# Reading a minibinder's interface with a bacterial nitroreductase

The starting design is a 92-residue minibinder, modelled against a bacterial protein of the deazaflavin-dependent nitroreductase family.

Target sequence: MATSTHVKKPGWFTVNVFNRTVAWLTRRGLSVWGSRVLAVRGRKSGQWRTTPVNLLTVDGEQYLVAPRGHVQWTHNMRAAGGGELHLGKHVDVFTATEVADDDKVPLLRAYLKRWKAEVGVFFNGVGPDSPDTDLRRIAPDHPVFRITITN

Starting design: GEEEREAREDRMGELALEALEELARMIAHPERITERDKRRAEELLAFLYGARQSARAWEVMMRRLREAAKTNPELKEPLEEYEEVDAEAEAQ

Predicted complex (target, then binder):
């Protein structure tokens, strides 16, 4: 139907379509750019909630970054203290510790260097080559969790 | 002109469906996925990311996807996901 070709779609829509495609592939066992499906218990419902994430590795440690900011999965992660990472049928169970704002700069830089094409829109023009002061400024808006696989 | 842009966007929509079909074939047998397939999947994903920014290309792709999903069950899940995103966009 030609009438829908004139509807302007918001930027959130365009990124959400990409996320759903990545989640689809990841659920079927195809990881692209380090993709995993994160599962965390809902802090109110107690039910599993899932979202695609990219697993960041820096100096042998593993991290999850929330590019969209303080969202439901970050609140649930704080309450649960951990969760699961799924790739196809494989499941890693983990515990999580939130990274302090002052410690985020190298992690956010590494995250942006790896995935800027996917997530850069959420960082208000701050990129992997931005000065430390810019990364420090946006750090409180982007939760980061250090995770430890326990299984 | 306008006709040339629309033809280009129509081709982008058709190619976007072809990309989804190729991805669906890969994940139908995930145990057979090679490193070359992963690199190809990344290229196809990058194309889909670009193509979905055109409203016309998106509508062409969605029309074709609805038809293709009738005979390809591996396309039903991405169709359901994309129709949900379309519904959210229309409500705004």
């Amino acid at each position: 139907m030609a009438t829908s070709t004139h509807v302007k779609k918001p930027g959130w829509f365009t990124v959400n379509v990409f996320n759903r495609t990545v989640a689809w592939l990841t659920r079927r066992g195809l990881s692209v750019w380090g993709s995993r499906v994160l599962a965390v218990r809902g802090r109110k419902s107690g039910q599993w909630r899932t979202t695609p994430v990219n697993l960041l590795t820096v100096d042998g440690e593993q991290y999850l970054v929330a590019p969209r900011g303080h969202v439901q999965w970050t609140h649930n992660m704080r309450a649960a203290g951990g969760g699961e990472l799924h790739l196809g049928k494989h499941v890693d169970v983990f515990t999580a510790t939130e990274v302090a704002d002052d410690d985020k700069v190298p992690l956010l830089r590494a995250y942006l260097k790896r995935w800027k094409a996917e997530v850069g829109v959420f960082f208000n023009g701050v990129g992997p080559d931005s000065p430390d002061t810019d990364l420090r400024r946006i750090a409180p808006d982007h939760p980061v969790f250090r995770i430890t696989i326990t299984n | 002109g306008e006709e040339e842009r629309e033809a280009r966007e129509d081709r982008m929509g058709e190619l976007a469906l072809e990309a989804l079909e190729e991805l669906a074939r890969m994940i139908a047998h995930p145990e057979r996925i090679t490193e070359r397939d992963k690199r190809r999947a990344e290229e196809l994903l990058a194309f889909l990311y670009g193509a979905r920014q055109s409203a016309r290309a998106w509508e062409v792709m969605m029309r074709r996807l609805r038809e293709a999903a009738k005979t390809n069950p591996e396309l039903k899940e991405p169709l359901e996901e994309y129709e949900e995103v379309d519904a959210e966009a229309e409500a705004q």

The binder lies along a helix near the target's N-terminus and the loop that follows. Its first helix meets target Trp24, Leu25 and Leu30, its second covers target Phe18, Val32 and Trp33, and its third reaches target Phe13 and Val17. An acidic stretch near its C-terminus forms salt bridges with target Lys9, Arg20, Arg27 and Arg28.

All structures and binding outcomes here are computed from modelled interfaces, not measured. Each mutant is built on the best design so far, the current lead, and compared with it.

## 1. L45M

Against the target, L45M makes for a better predicted binder. In the binder's second helix, Leu45 sits among target Phe18, Thr21, Val22, Leu25, Val32 and Trp33. Methionine keeps all but Val22, while binder Ala41 gains target Leu30 and binder Tyr49 gains target Glu118. A flexible, unbranched chain may let the helix settle more comfortably. This becomes the current lead.

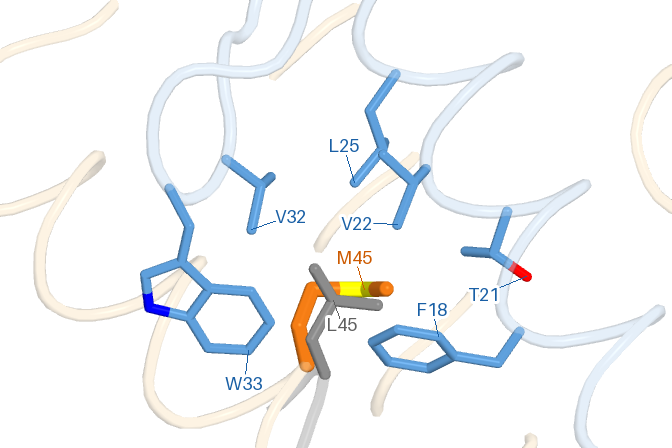
L45M, old side chain gray and new orange, with target Phe18, Thr21, Val22, Leu25, Val32 and Trp33 in blue. In every panel, a dashed line is a polar contact in that particular model; the description keeps to bonds found in a majority of the models.

## 2. K38Q

The K38Q mutant's predicted affinity is higher than the current lead's. Lys38, in the binder's second helix, only grazes target Leu30, and glutamine does little more, brushing Ser31 too. Nearby, binder Met26 reaches target Leu30 and binder Glu42 hydrogen-bonds to the target's Trp33 backbone, though other contacts lapse. A neutral polar group may suit this loop edge. K38Q is carried forward.

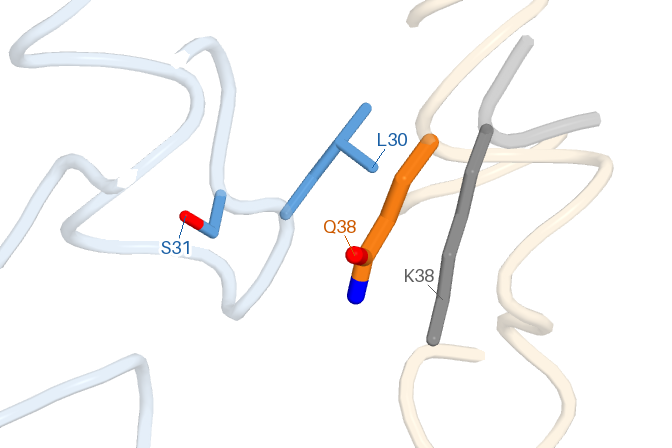
K38Q beside target Leu30 and Ser31.

## 3. Q38K + M45L + R52F

If we introduce Q38K + M45L + R52F, we see looser predicted binding. Both earlier gains are reversed, and second-helix Arg52, which skims target Thr14 and Val17, becomes a phenylalanine resting on Val17 and Phe18. The reversions could explain the loss, so the phenylalanine cannot be judged separately.

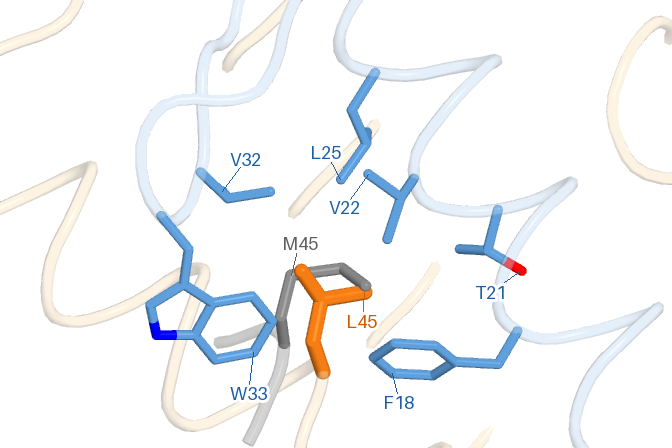
M45L among target Phe18, Thr21, Val22, Leu25, Val32 and Trp33.

## 4. Q38L

Computationally, the binder carrying Q38L binds far less favorably than the current lead. Leucine brushes target Leu30 and Ser31 as glutamine does, but the binder moves, and its Glu81 loses the salt bridge to target Arg27. With glutamine ahead of both lysine and leucine, I infer a preference for an uncharged, polar side chain.

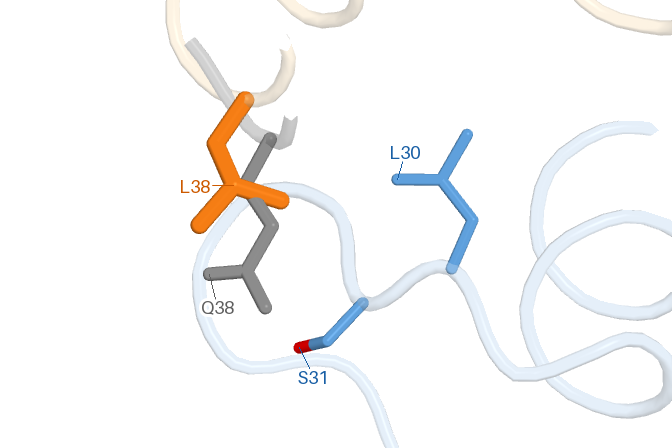
Q38L next to target Leu30 and Ser31.

## 5. I33E + E42D + E88K

For I33E + E42D + E88K, predicted binding is far weaker than the current lead's, and the model cannot place the binder reliably. Charge replaces the loop isoleucine against target Leu30, the glutamate bonded to the target's Trp33 backbone is shortened, and the partner of target Arg20 turns positive. Any of these could be responsible.

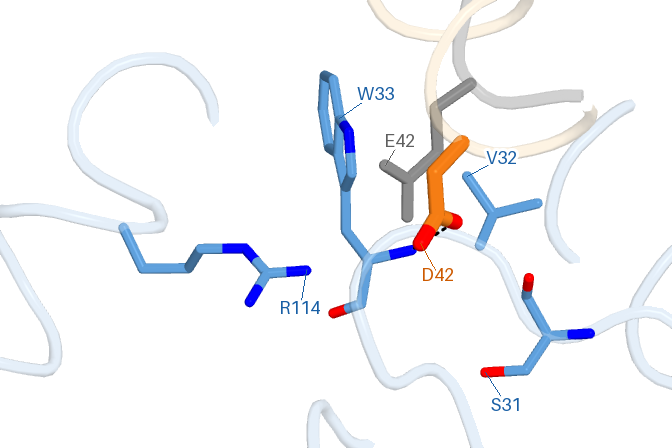
E42D with target Ser31, Val32, Trp33 and Arg114.

## 6. E42G

E42G underperforms the current lead in the prediction. Binder Glu42 lies against target Val32 and Trp33 and hydrogen-bonds to the latter's backbone, whereas glycine hardly reaches either. Binder Met45 also loses target Trp33. The missing side chain probably matters, and glycine may loosen the second helix too.

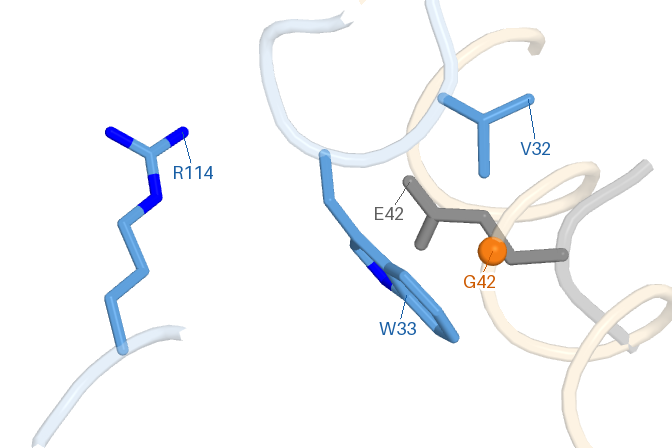
E42G near target Val32, Trp33 and Arg114.

## 7. L20Q + A24Y + Y82I

L20Q + A24Y + Y82I makes for a far worse predicted binder, with no trustworthy docking. In the binder's first helix, Leu20 is at the fringe of target Trp24 and Ala24 sits against it, so tyrosine there may crowd the ring. Isoleucine at binder position 82 cannot keep tyrosine's hydrogen bond to target Thr21. These effects cannot be separated.

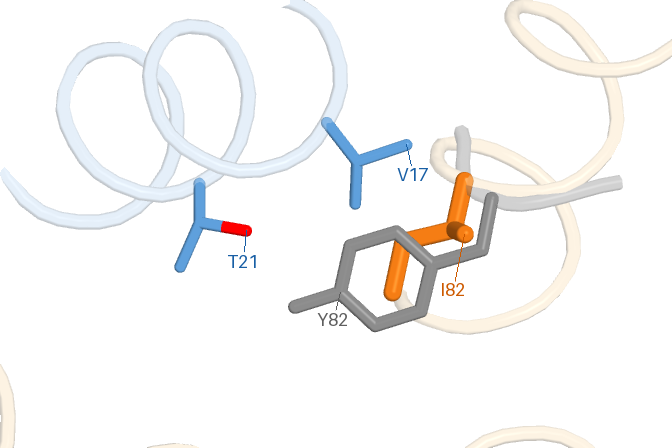
Y82I with target Val17 and Thr21.

## 8. Y82F

The Y82F mutant's computed affinity is lower than the current lead's. Only a hydroxyl is removed from this binder loop residue: the ring still meets target Val17, but the hydrogen bond to target Thr21 disappears. That suggests tyrosine's polar tip is useful.

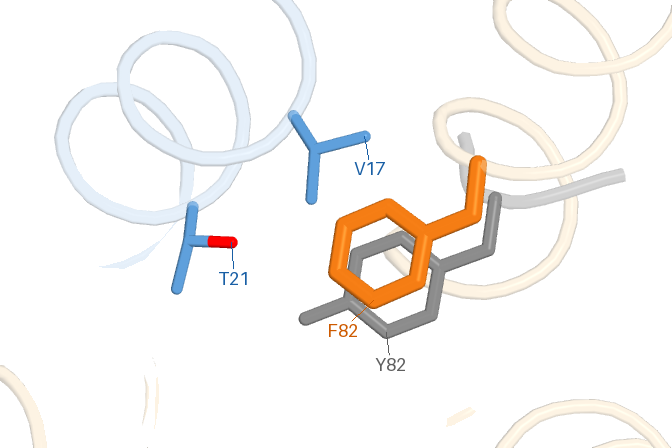
Y82F against target Val17 and Thr21.

## 9. A41F + E84Q + D86Q

With A41F + E84Q + D86Q, we see much looser predicted binding and no dependable placement. Binder Ala41 fits against target Leu30, where phenylalanine may be too large. The loop mutations neutralize binder Glu84, which pairs with target Arg20, and Asp86, which just reaches target Phe13. Crowding and lost charge are both plausible causes.

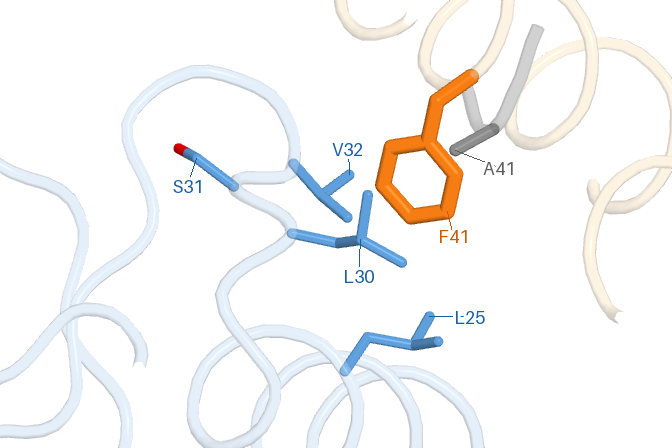
A41F among target Leu25, Leu30, Ser31 and Val32.

## 10. Y49L + W58Y + E77I

Computationally, Y49L + W58Y + E77I binds more favorably than the current lead, in an altered position. In the binder's second helix, Tyr49 touches target Thr14 and Phe18; leucine keeps Phe18 and reaches Trp33, Ala117 and Glu118. In the third helix, tyrosine at 58 retains tryptophan's contacts with target Phe13 and Val17 and adds Thr14. Isoleucine at loop position 77 gives up a salt bridge to target Arg27 but offers Trp24 a nonpolar surface.

Binder Gln38 now hydrogen-bonds to the target's Ser31 backbone, while binder Glu42 loses its bond to target Trp33. Better hydrophobic fit may explain the gain, though no single mutation can claim it. All three enter the current lead.

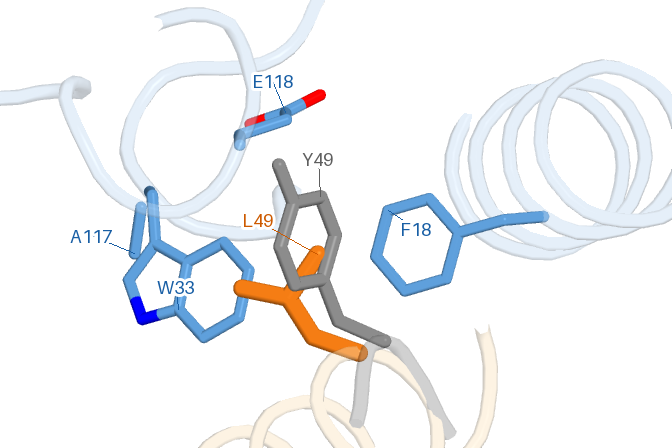
Y49L with target Phe18, Trp33, Ala117 and Glu118, the old binder overlaid on the new pose.

## 11. Y82L

Predicted binding of Y82L is weaker than the current lead's. Binder Tyr82 now rests on target Arg20. Leucine keeps that contact and adds Thr21, but the binder slides, and its Leu79 loses target Val17 and Arg20. Since phenylalanine also fell short, tyrosine's ring and hydroxyl together may help position this loop.

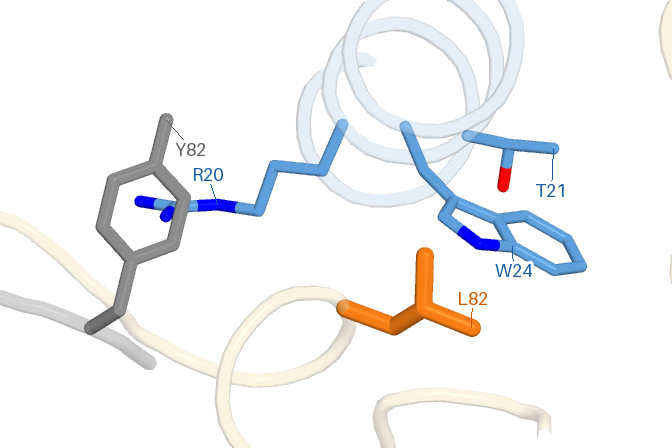
Y82L with target Arg20, Thr21 and Trp24, the old binder overlaid on the new pose.

## 12. L48S

L48S falls far short of the current lead in predicted binding. Leu48, in the binder's second helix, leans on target Phe18, while serine makes no lasting contact. The binder reseats, its Leu49 losing target Trp33 and its Gln38 the bond to target Ser31. A small polar residue probably leaves a gap in this hydrophobic patch.

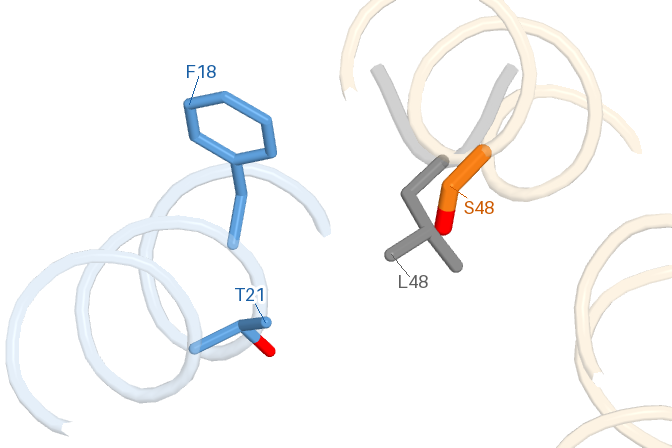
L48S near target Phe18 and Thr21.

## 13. M45L + E81D + D86V

Against the target, M45L + E81D + D86V makes for a much poorer predicted binder. Locally it looks attractive: Leu45 regains target Val22, Asp81 forms a salt bridge with target Arg20, and Val86 finds target Phe13. But the binder moves, its Leu48 leaving target Phe18 and its Leu49 leaving Trp33 and Ala117. Those losses may outweigh the gains, though we cannot say which mutation causes them.

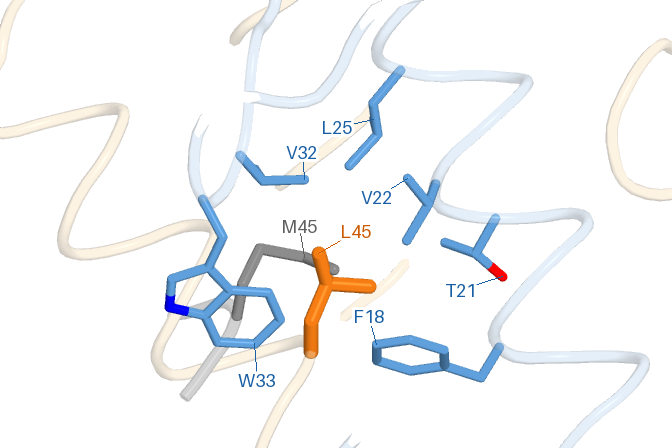
M45L surrounded by target Phe18, Thr21, Val22, Leu25, Val32 and Trp33.

## 14. L79M

The L79M mutant's predicted affinity is far lower than the current lead's. Binder loop residue Leu79 nestles against target Val17, Arg20 and Thr21; methionine merely grazes Arg20. The binder shifts, and its Leu48 loses target Phe18. Hydrophobicity alone seems insufficient here, and leucine's branched shape probably matters.

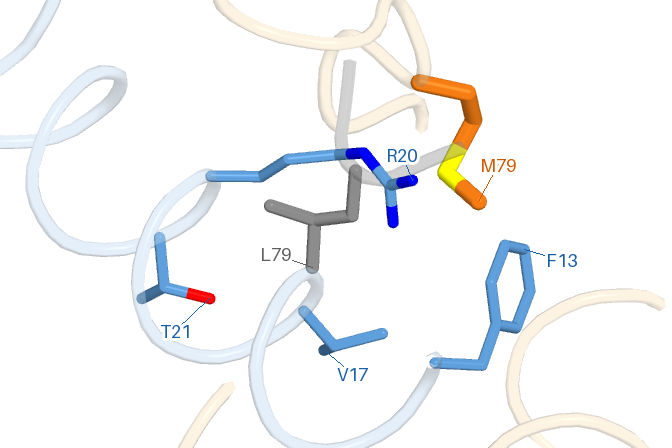
L79M with target Phe13, Val17, Arg20 and Thr21.

## 15. L49I

If we introduce L49I, we see much looser predicted binding. Isoleucine keeps target Phe18 and Trp33 but misses Ala117 and Glu118. As the binder repositions, its Gln38 and Arg52 lose hydrogen bonds to target Ser31 and Thr14. Branching nearer the backbone apparently prevents leucine's reach across the site, a reach tyrosine also lacked in the previous lead.

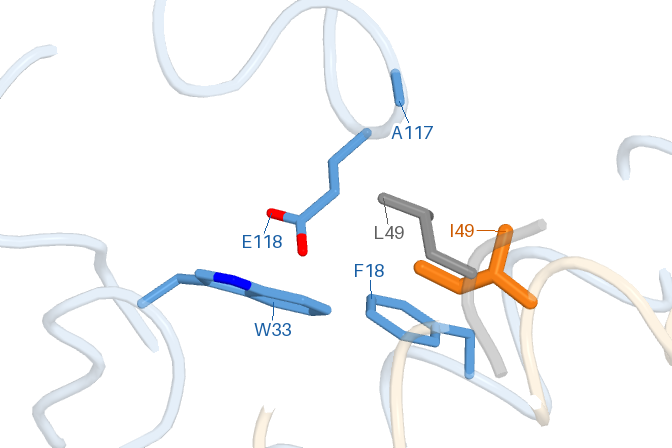
L49I among target Phe18, Trp33, Ala117 and Glu118.

## 16. E84Q

Computationally, the binder carrying E84Q binds less favorably than the current lead. Binder loop residue Glu84 now has no persistent target contact, and glutamine only skims target Arg20. Yet the binder moves, its Leu48 losing target Phe18 and its Leu49 losing Trp33. The local contacts do not explain this; longer-range attraction to the target's arginines is one possibility.

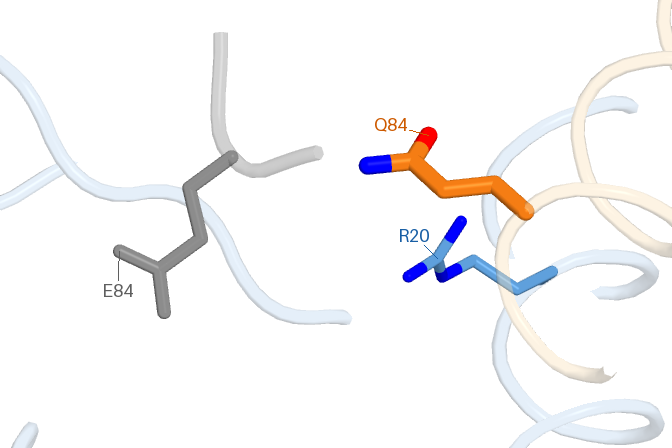
E84Q near target Arg20, the old binder overlaid on the new pose.

## 17. L48I + L49I + S54A

For L48I + L49I + S54A, predicted binding is far weaker than the current lead's. In a displaced binder, Ile48 loses target Phe18, Ile49 again misses target Ala117 and Glu118, and loop residue Ala54 gives up serine's faint touch on target Thr14. L49I alone is already costly, so the other mutations' effects remain uncertain.

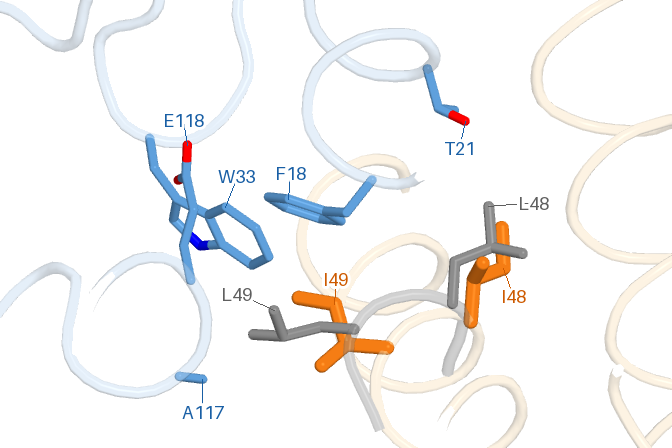
L48I and L49I with target Phe18, Thr21, Trp33, Ala117 and Glu118.

## 18. L79K

L79K underperforms the current lead by a wide predicted margin. Lysine loses leucine's contacts with target Val17 and Thr21 and scarcely meets Arg20, and the binder's Leu23 slips off target Trp24. Charge repulsion from the arginine may contribute, but neutral methionine fares badly too, so lost shape complementarity is the likelier shared cause.

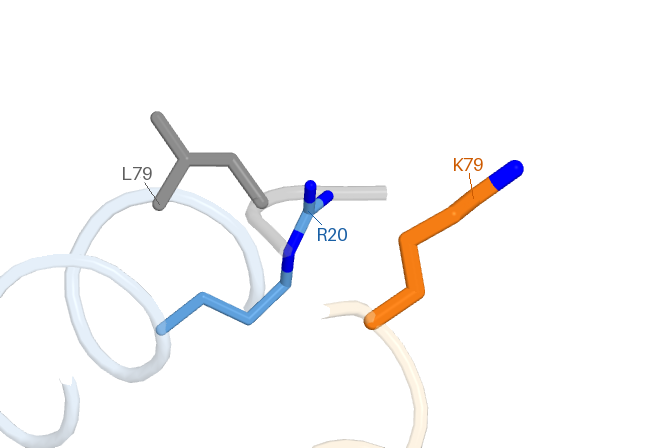
L79K beside target Arg20, the old binder overlaid on the new pose.

## The best design

The best design is mutant 10, carrying K38Q + L45M + Y49L + W58Y + E77I. It is predicted to bind far better than the start, with a confidently modelled interface.

Final design: GEEEREAREDRMGELALEALEELARMIAHPERITERDQRRAEELMAFLLGARQSARAYEVMMRRLREAAKTNPELKIPLEEYEEVDAEAEAQ

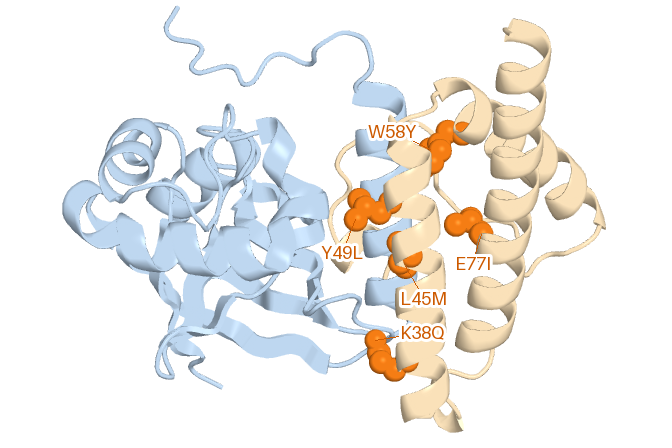
The whole final complex, target pale blue and binder pale orange, with side chains that differ from the start as orange spheres.

## What this target wants

The predictions favor closely fitted hydrophobic side chains around target Phe18 and Trp33: flexible methionine at binder position 45, leucine at 48, and leucine at 49 reaching to target Ala117 and Glu118. Along the target helix, they favor leucine at binder position 79 against Val17, Arg20 and Thr21, with tyrosine at 82. Binder Tyr58 over target Phe13 and Ile77 against target Trp24 belong to the best design, though neither is tested alone.

Beside the target's loop, the predictions favor neutral, polar glutamine at binder position 38 and retaining Glu42. Binder Glu84 is also worth keeping, despite lacking a steady partner. Small alanines at binder positions 24 and 41 are the cautious choice, since bulky replacements appear only in poorly scoring combinations.

The changes to avoid, by these predictions, are leucine at 38, glycine at 42, serine at 48, isoleucine at 49, methionine or lysine at 79, and phenylalanine or leucine at 82. Even conservative swaps can move the whole modelled binder, and new peripheral contacts need not make up for a disturbed hydrophobic center.